# Mutations in an antibody Fv directed at a trehalase-like N-terminal domain-containing protein

The target was a trehalase-like N-terminal domain-containing protein from Bacteroidales, possibly a single domain of it. Its site comprised several strands and adjoining loops, mixing charged and hydrophobic side chains. No binder was made or assayed, and both structures and binding effects were predicted.

Target sequence: MDNLDYGVVGNCKTAALISKEGSIDWLCFPVFDSPSVFSKLLDNDKGGSFSFIVSDGYRITQNYFKETNILGTRFASDEGVFEVLDFMPRYKTREDEYYIPSEIYRYVRLIEGKPRFRINYTPVMCII

Starting Fv: VH: QVQLVESGPGLVQPSQSLSITCTVSGFDITFVNMHWVRQSPGKGLEWLGVIDEDGDTVYNAAFISRLSITKDNSKSQVFFKMNSLQPNDTAVYYCDRGLDYNSDLDYWGQGTLVTVSA VL: DVLMTQSPLSLPVSLGDQASISCRSSQTLVDSNGDILLEWYLQKPGQSPKLLIYKASNRMYGVPDRFSGSGSGTDFTLKISRVEAEDLGVYYCFQGFGGSGTFGGGTKLEIK

Structure prediction before any mutation:
């Protein structure tokens, strides 16, 4: 992994750092000054992450949707293609008012075939 | 299985317009980019343009004045229109899936030959 | 516009030979993410083109390891370590920088 080639998904209260392979390797939750939930970026062995594990035959590409803060990570192989959309929502409640919950969404959508993956979800809670 | 099928007129008279329909199955064109490429006997492959997920288009500068790409996501169809054809526009026309925003033309139709009368 | 120049135009080989195909771009193909937006396609006789190599050096699934792509900046090479009959056809490089595209002029790999 090259140093700081991470995508950022945020909501002005906190942010997640997402690797080129779609792994959340850094997130403070619910706000920036909270303890980290995922910190593999700083502690590769014990920091925890939220990742999608695919076989070696997958190629992975990543792009932001135009003029948005939605990060798309595509996982493509001969057996199929899926995409993970990462974002932190903002909800308009009234004119000039927004609700900004401390939430991150990882939405998986099928593009082709029958892709396969496993989820690694290893938050580091309660100890720090 | 992924399939792309180009359907076009075969023969076109000079100065007329060309319309080709690409019918797609095996994936949802809503979530990918769709490209058009042609191949002429003397020139090899020429990239013509792309329509992205949002329906925005980018065209090859040499063709931008006479080219229009549109799509209908609900019908799984991509439409190619080119005006003012001349004999040197005779080529096999392909539609292609671009899996990445910038490229990755990983599926190609079998192509449709368009001949412009001399 | 980005210009793509391939050489040679024709590359006669004997089966088992190493083949080397060159592609040069008029500008760098490295995007803001550090990715090299250069691809290689093979068109076998009577077939549509097929993507072999993406991002300059990555083989598509099912592409034999005798194919290797290399290069940086503006100069790129596709090598075939031992040419087989199924490798014959026309090779094209392609750039997708900036959301548009340009193919090279092609290199015909053929038997001597």
């Amino acid at each position: 992994m090259d140093n700081l080639d991470y995508g950022v998904v945020g909501n002005c209260k906190t942010a997640a750092l997402i690797s080129k392979e779609g792994s959340i390797d850094w997130l403070c939750f619910p706000v920036f000054d909270s303890p980290s939930v995922f910190s593999k970026l700083l502690d590769n062995d014990k920091g925890g992450s939220f990742s999608f594990i695919v076989s070696d035959g997958y190629r992975i590409t990543q792009n932001y949707f135009k003029e948005t803060n939605i990060l798309g990570t595509r996982f493509a192989s001969d057996e199929g293609v899926f995409e993970v959309l990462d974002f932190m929502p903002r909800y308009k409640t009234r004119e000039d008012e927004y609700y900004i919950p401390s939430e991150i969404y990882r939405y998986v959508r099928l593009i082709e075939g029958k892709p396969r993956f496993r989820i690694n979800y290893t938050p580091v809670m309660c100890i720090i | 299985q992924v399939q792309l099928v180009e359907s076009g007129p075969g023969l076109v008279q000079p100065s007329q317009s060309l319309s080709i329909t690409c019918t797609v199955s095996g994936f949802d064109i809503t979530f990918v980019n769709m490209h058009w490429v042609r191949q002429s006997p003397g020139k090899g492959l020429e990239w013509l343009g792309v329509i992205d997920e949002d329906g925005d288009t980018v065209y090859n500068a040499a063709f931008i004045s006479r080219l229009s790409i549109t799509k209908d996501n609900s019908k799984s169809q991509v439409f190619f229109k080119m005006n003012s054809l001349q004999p040197n526009d005779t080529a096999v026309y392909y539609c292609d899936r671009g899996l990445d925003y910038n490229s990755d033309l990983d599926y190609w139709g079998q192509g449709t030959l368009v001949t412009v009368s001399a | 516009d980005v210009l793509m120049t391939q050489s040679p135009l024709s590359l006669p080989v004997s089966l088992g030979d190493q083949a080397s195909i060159s592609c040069r771009s008029s500008q760098t193909l490295v995007d803001s993410n550090g990715d090299i937006l250069l691809e290689w396609y093979l068109q076998k006789p009577g077939q549509s083109p097929k993507l072999l190599i993406y991002k300059a050096s990555n083989r598509m699934y099912g592409v034999p390891d005798r194919f290797s792509g290399s290069g940086s900046g503006t100069d790129f090479t596709l090598k075939i370590s031992r040419v087989e009959a199924e490798d014959l056809g026309v090779y094209y490089c392609f750039q997708g920088f900036g959301g548009s595209g340009t193919f090279g002029g092609g290199t015909k790999l053929e038997i001597k």

Binder residues are labelled HC (heavy chain) or LC (light chain), and unlabelled residues belong to the target. Numbering is sequential along each chain, following no antibody scheme.

In the starting model, HC Asp104 and HC Asp106 paired with Arg59, HC Arg97 with Glu112, and acidic CDR-H2 residues with Lys66, Arg74 and Arg109. HC Phe31 lay against Arg109 and Ile111. Each mutant was built on, and compared with, the best design so far, termed the reference.

## HC D100N and LC L29V

The mutant carrying HC D100N and LC L29V was predicted to gain affinity. In CDR-H3, HC Asn100 still rested against Thr61 but lacked the aspartate's hydrogen bond to Asn63. LC position 29, in CDR-L1, made no stable contact before or after. Elsewhere, LC Asn33 and LC Lys55 gained hydrogen bonds to the backbones of Gln62 and Ile60, respectively, suggesting a better-seated light chain. Neither mutation could be credited alone, and both were carried forward.

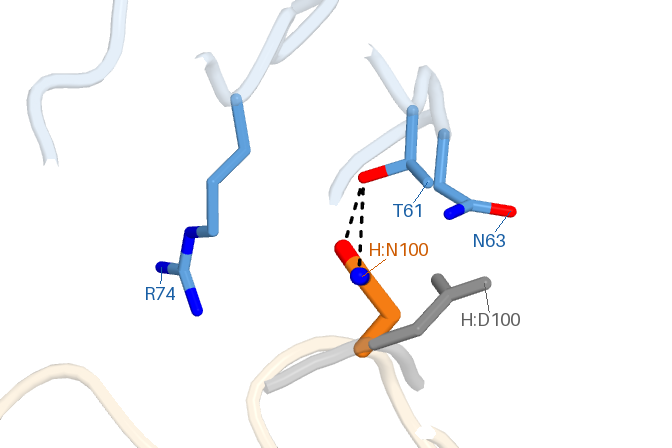
HC D100N beside Thr61, Asn63 and Arg74, with the old side chain in gray, the new one in orange and target residues in blue. These views use one predicted model apiece and draw its polar contacts as dashes; the description keeps to bonds found in a majority of the models.

## HC G26N and HC D104S

Relative to the reference, HC G26N with HC D104S made the Fv a far poorer predicted binder. HC Gly26 in CDR-H1 had only grazed Glu112, whereas HC Asp104 in CDR-H3 had formed a salt bridge with Arg59. The mutant could not be placed reliably on the target, but short, neutral serine presumably could not replace that charge pairing.

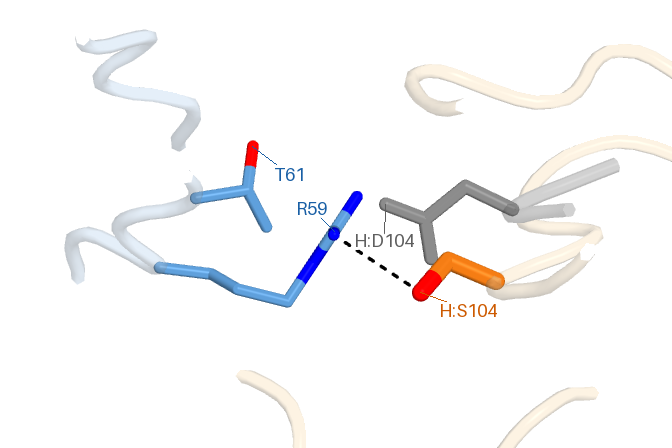
HC D104S with target Arg59 and Thr61.

## HC R97K and HC D104Y

The modelled interaction of the HC R97K and HC D104Y mutant lost much of the reference's strength. The original CDR-H3 residues had formed salt bridges with Glu112 and Arg59, respectively. Lysine retained the charge without arginine's reach, while tyrosine exchanged charge for bulk. Either could have been responsible, and no dependable complex emerged to distinguish them.

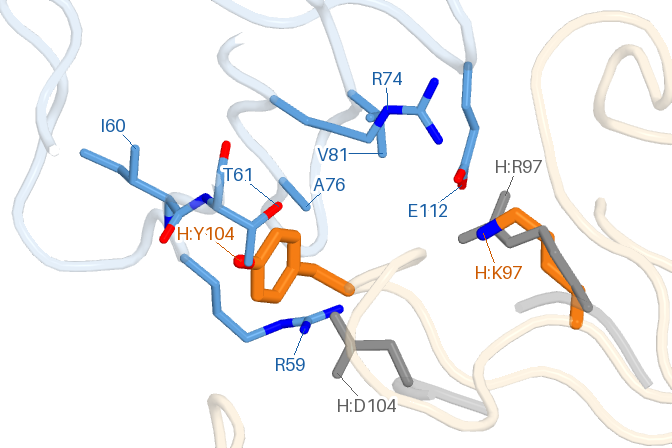
HC D104Y and HC R97K, laid onto the earlier design's pose, with Arg59, Ile60, Thr61, Arg74, Ala76, Val81 and Glu112.

## HC D54I and LC Y61N

Given HC D54I and LC Y61N, the Fv was expected to bind about as well as before. HC Ile54 in CDR-H2 gave up a salt bridge with Lys66. In CDR-L2, LC Asn61 traded the tyrosine's packing against Asp78 for a hydrogen bond to the Gly57 backbone, and HC Asp28 gained a main-chain hydrogen bond with Ile111. Gains and losses may have cancelled, and neither mutation was retained.

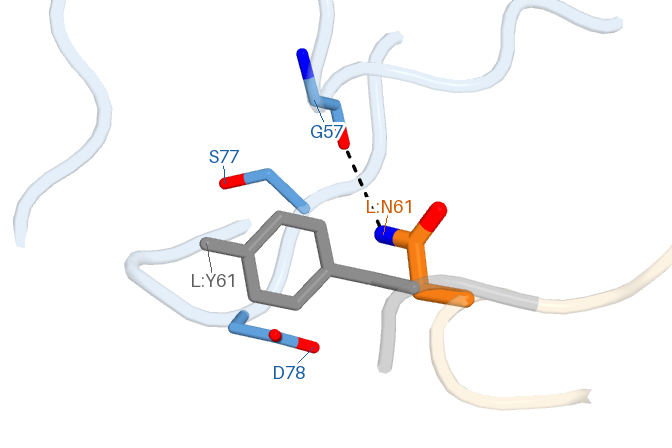
LC Y61N with target Gly57, Ser77 and Asp78.

## HC N100D and LC M60L

With HC N100D and LC M60L, the computed hold on the target was essentially unchanged. Restoring HC Asp100 recovered the hydrogen bond to Asn63 and preserved contact with Thr61. In CDR-L2, LC Leu60 lay against Arg59 as methionine had, consistent with an exchange of similar hydrophobic side chains. The reference was kept.

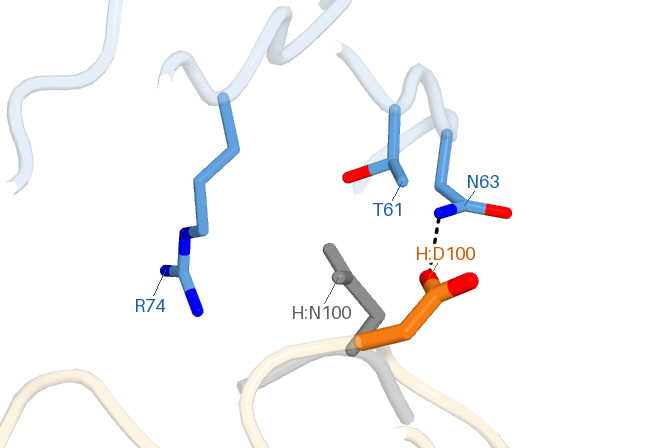
HC N100D with target Thr61, Asn63 and Arg74.

## HC D104N and LC M60Q

Swapping in HC D104N and LC M60Q left a much weaker predicted binder. Both original residues had engaged Arg59, the aspartate through charge and the methionine through packing. Although no trustworthy binding geometry was obtained, neutral, polar amides were plausibly ill suited to both roles.

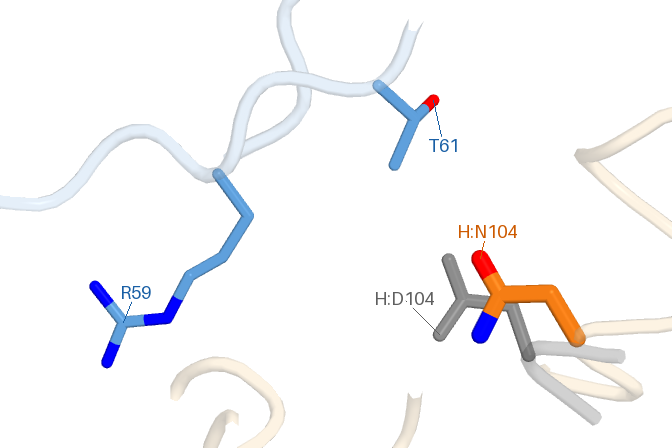
HC D104N with target Arg59 and Thr61.

## HC N100S and LC M60W

The HC N100S and LC M60W mutant was predicted to lose a great deal of affinity. HC Asn100 had rested against Thr61, and LC Met60 against Arg59. Serine may have offered too little surface, or tryptophan may have crowded the arginine, but the mutant's placement was too uncertain to confirm either explanation.

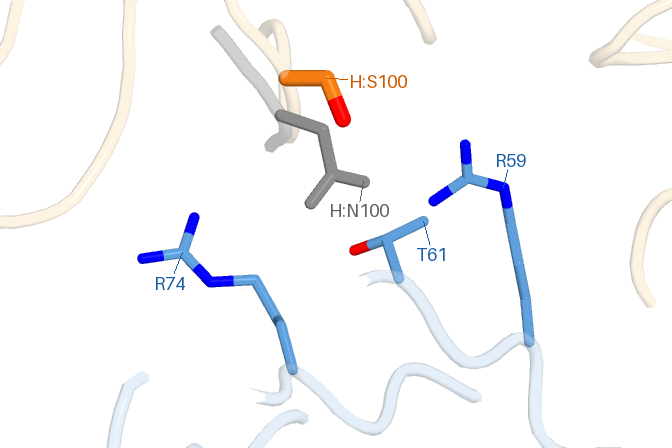
HC N100S with target Arg59, Thr61 and Arg74.

## HC D28N and HC T30D

Compared with the reference, HC D28N and HC T30D made the Fv a better predicted binder. In CDR-H1, HC Asp28 had only brushed Ile111, whereas HC Asn28 packed against it and formed a backbone-to-backbone hydrogen bond. HC position 30 had no persistent contact in either form. An unfavorable approach of HC Glu53 to Glu83 also disappeared. A neutral amide may have settled more easily beside hydrophobic Ile111, although its effect was not isolated. Both mutations entered the reference.

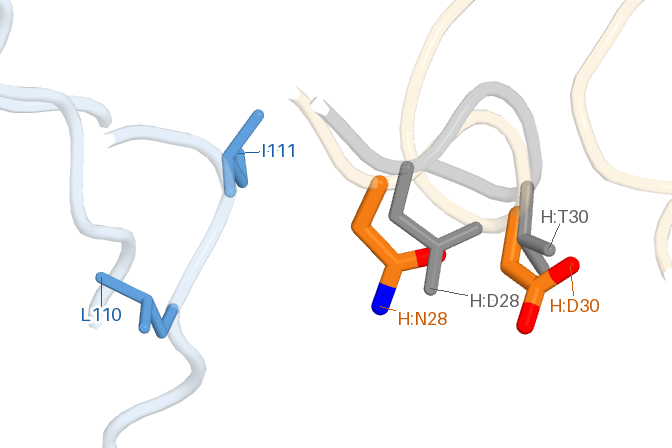
HC D28N and HC T30D with target Leu110 and Ile111.

## HC R97K and LC D35M

The interaction computed for HC R97K with LC D35M weakened sharply against the reference. HC Arg97 had formed a salt bridge with Glu112, as had LC Asp35, in CDR-L1, with Lys20. No reliable complex was obtained. Methionine could not pair with a charge, and lysine may have reproduced arginine's geometry poorly, but HC R97K was never examined alone.

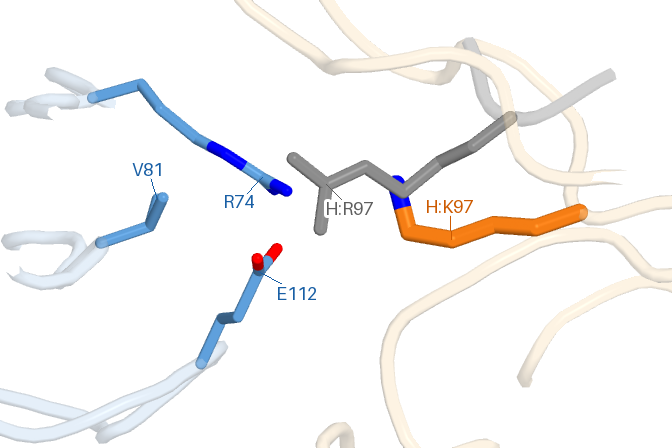
HC R97K with target Arg74, Val81 and Glu112.

## HC N28F and HC D54I

On receiving HC N28F and HC D54I, the Fv was expected to bind worse. HC Phe28 preserved the Ile111 contacts and added packing against Leu110, while HC Ile54 lost what was by then a marginal contact with Lys66. However, HC Asp52 and HC Asp56 also lost their salt bridges to Lys66, and HC Asn100 lost a hydrogen bond to Asn63 present in this reference. These polar losses apparently outweighed the added packing. Because HC D54I had earlier appeared in a mutant that matched its reference, it could not simply be blamed.

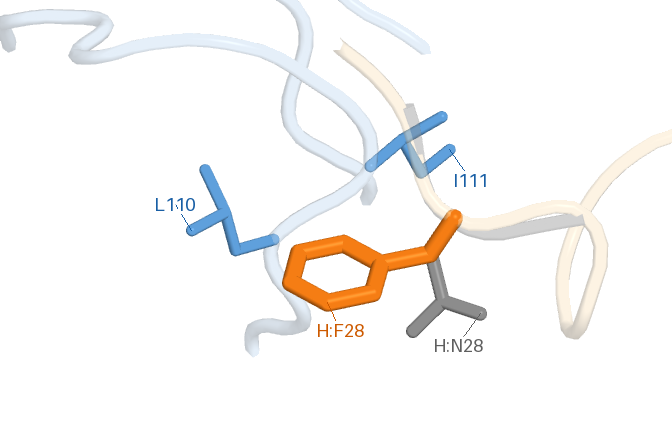
HC N28F with target Leu110 and Ile111.

## HC N102G and LC M60L

With HC N102G and LC M60L, the predicted hold tightened. HC position 102 had no stable target contact before or after, and LC Leu60 maintained the packing against Arg59. LC Asn33 gained a hydrogen bond to Asn63, while LC Tyr61 left Asp78. These contacts did not clearly explain the gain. Glycine may have eased the CDR-H3 conformation, since LC M60L had brought no net benefit alongside a different mutation. Both were carried forward.

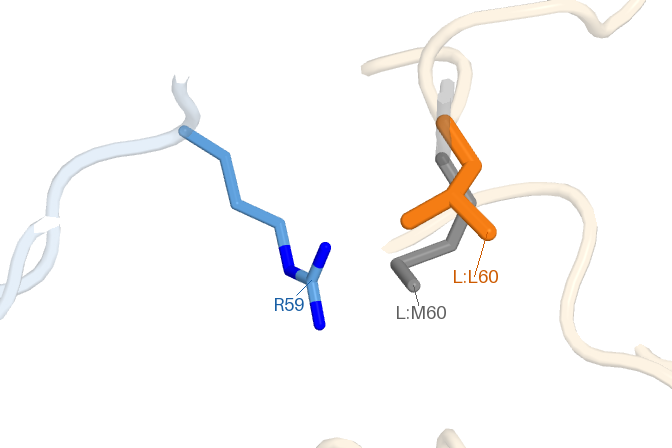
LC M60L with target Arg59.

## LC L60Q and LC S100I

Introducing LC L60Q and LC S100I left the Fv a far weaker binder in the prediction. LC Gln60 hydrogen-bonded to Arg59 instead of packing against it, and HC Asp106 lost its salt bridge to that arginine. LC Tyr61 moved from Gly57 to Ser77. LC position 100, in CDR-L3, made no lasting contact either way. Disruption around Arg59 was therefore the likelier cause, though an indirect effect of the isoleucine remained possible.

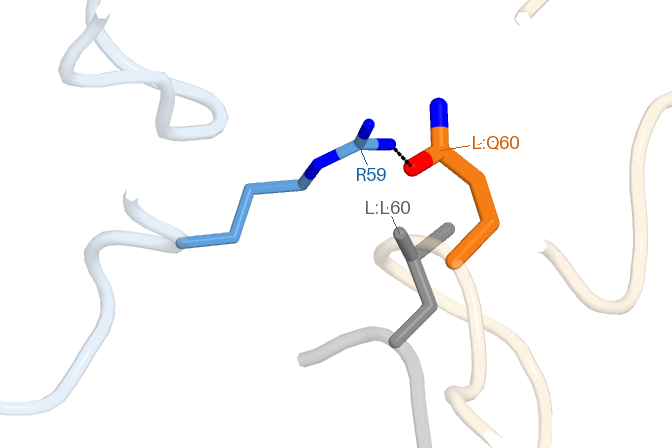
LC L60Q with target Arg59.

## HC D104N and LC V29L

The mutant combining HC D104N and LC V29L suffered a large predicted loss of affinity. HC Asn104 still reached Arg59, but a hydrogen bond replaced the salt bridge. LC position 29 remained without a stable contact, yet nearby LC Asn33 lost its bonds to Gln62 and Asn63, while LC Tyr61 regained Asp78. As asparagine closely matches aspartate in size, the result pointed to a need for charge, although the light-chain reversion may have contributed.

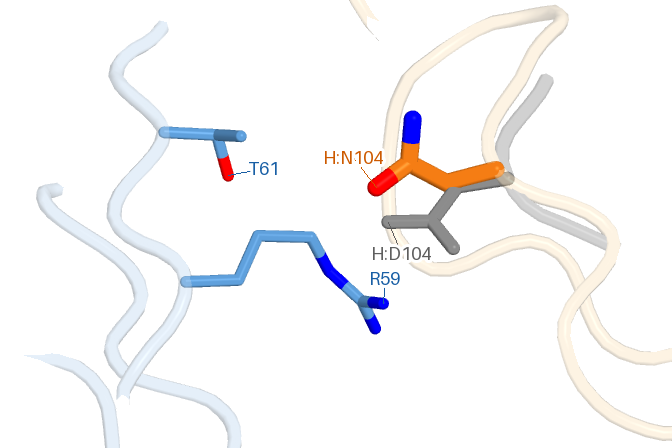
HC D104N beside target Arg59 and Thr61.

## HC G26R and HC L99D

Relative to the reference, HC G26R with HC L99D gave a much poorer modelled binder. HC Arg26, like the glycine, only skimmed Glu112 and Gly113. In CDR-H3, HC Asp99 scarcely contacted Arg74, losing the backbone hydrogen bond made at this position. The Fv shifted, bringing HC Arg97 near the like-charged Arg74 and gaining packing against Phe65 and Asn63. It lost the HC Asn28 packing against Ile111, the HC Phe31 bond to Arg74 and the HC Asp52 bridge to Lys66. Placing an acid near an arginine thus did not ensure a salt bridge.

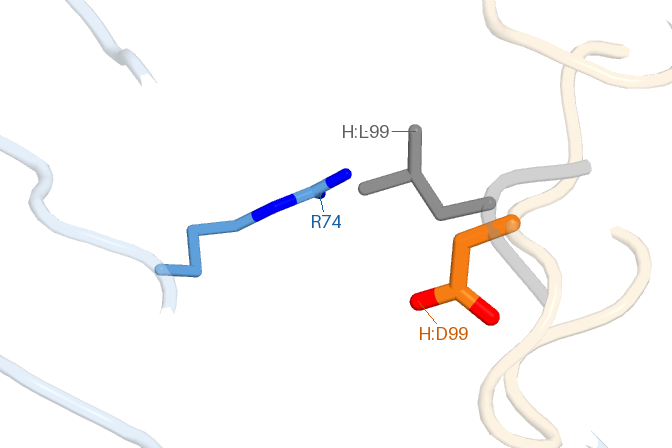
HC L99D with target Arg74, the old binder laid onto the new pose.

## HC F31R and LC K55T

The predicted interaction of the HC F31R and LC K55T mutant fell far below the reference in strength. In CDR-H1, HC Arg31 kept the Arg74 and Ile111 contacts and added a hydrogen bond to the Leu110 backbone, but placed a positive charge beside Arg109, where the phenyl ring had packed. LC Thr55 in CDR-L2 lost the lysine's faint contacts with Ile60 and Thr61. HC Asn28 disengaged from Ile111 and LC Asn33 from Asn63, while LC Tyr61 reached Asp56. Repulsion from Arg109 was a plausible contributor.

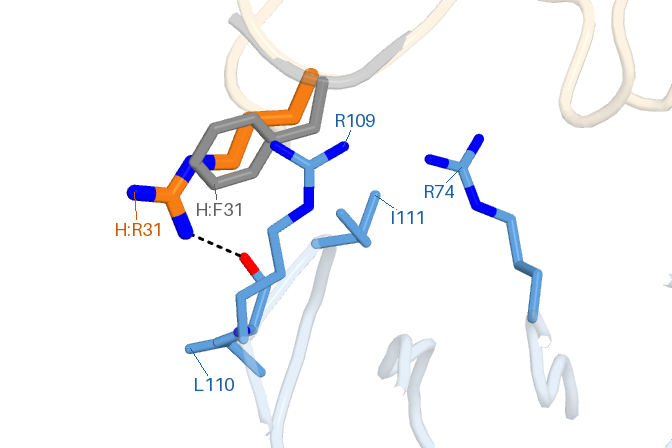
HC F31R with target Arg74, Arg109, Leu110 and Ile111.

## HC F27Y and HC L99F

Given HC F27Y and HC L99F, the Fv was expected to bind far worse. HC Phe27 in CDR-H1 had lain against Glu112, and HC Leu99 had made a backbone hydrogen bond to Arg74. Both replacements added bulk and may have overfilled the interface, but without a credible bound structure this remained conjecture.

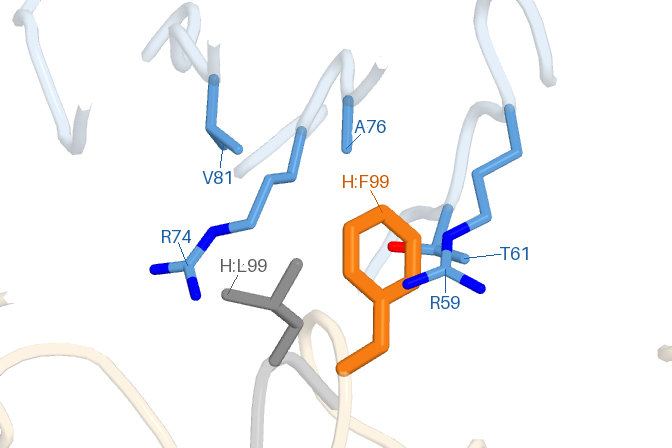
HC L99F with target Arg59, Thr61, Arg74, Ala76 and Val81.

## The final design and the preferences of the site

The best design was the reference established by HC N102G and LC M60L, which also carried HC D28N, HC T30D, HC D100N and LC L29V. It was predicted to bind far better than the starting Fv, with moderate confidence in its modelled interface.

Final Fv: VH: QVQLVESGPGLVQPSQSLSITCTVSGFNIDFVNMHWVRQSPGKGLEWLGVIDEDGDTVYNAAFISRLSITKDNSKSQVFFKMNSLQPNDTAVYYCDRGLNYGSDLDYWGQGTLVTVSA VL: DVLMTQSPLSLPVSLGDQASISCRSSQTVVDSNGDILLEWYLQKPGQSPKLLIYKASNRLYGVPDRFSGSGSGTDFTLKISRVEAEDLGVYYCFQGFGGSGTFGGGTKLEIK

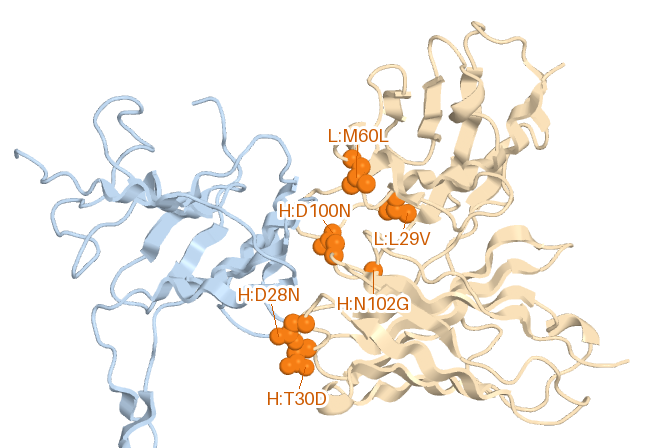
The whole final complex, with the target in pale blue, the binder in pale orange and side chains differing from the start as orange spheres.

The predictions favored surrounding Arg59 with both acids and packing surfaces: HC Asp104 and HC Asp106 supplied charge, while LC Tyr54 and a leucine or methionine at LC position 60 lay alongside. Every mutant that replaced HC Asp104, or put glutamine or tryptophan at LC position 60, fared far worse. They also favored HC Arg97 opposite Glu112, with packing from HC Val2 and HC Phe27, and an acidic CDR-H2 facing Lys66 and Arg109.

Uncharged residues completed the preferred interface: HC Asn28 and aromatic HC Phe31 at Ile111, HC Leu99 at Arg74, and the amides of HC Asn100 and LC Asn33 at Asn63. The predictions argued against lysine at HC position 97, positive charge at HC position 31, and acidic or aromatic residues at HC position 99. Because mutations were introduced in pairs, these individual preferences remained inferences. Overall, predicted gains came from modest changes that left the charge pairs with Arg59 and Glu112 intact.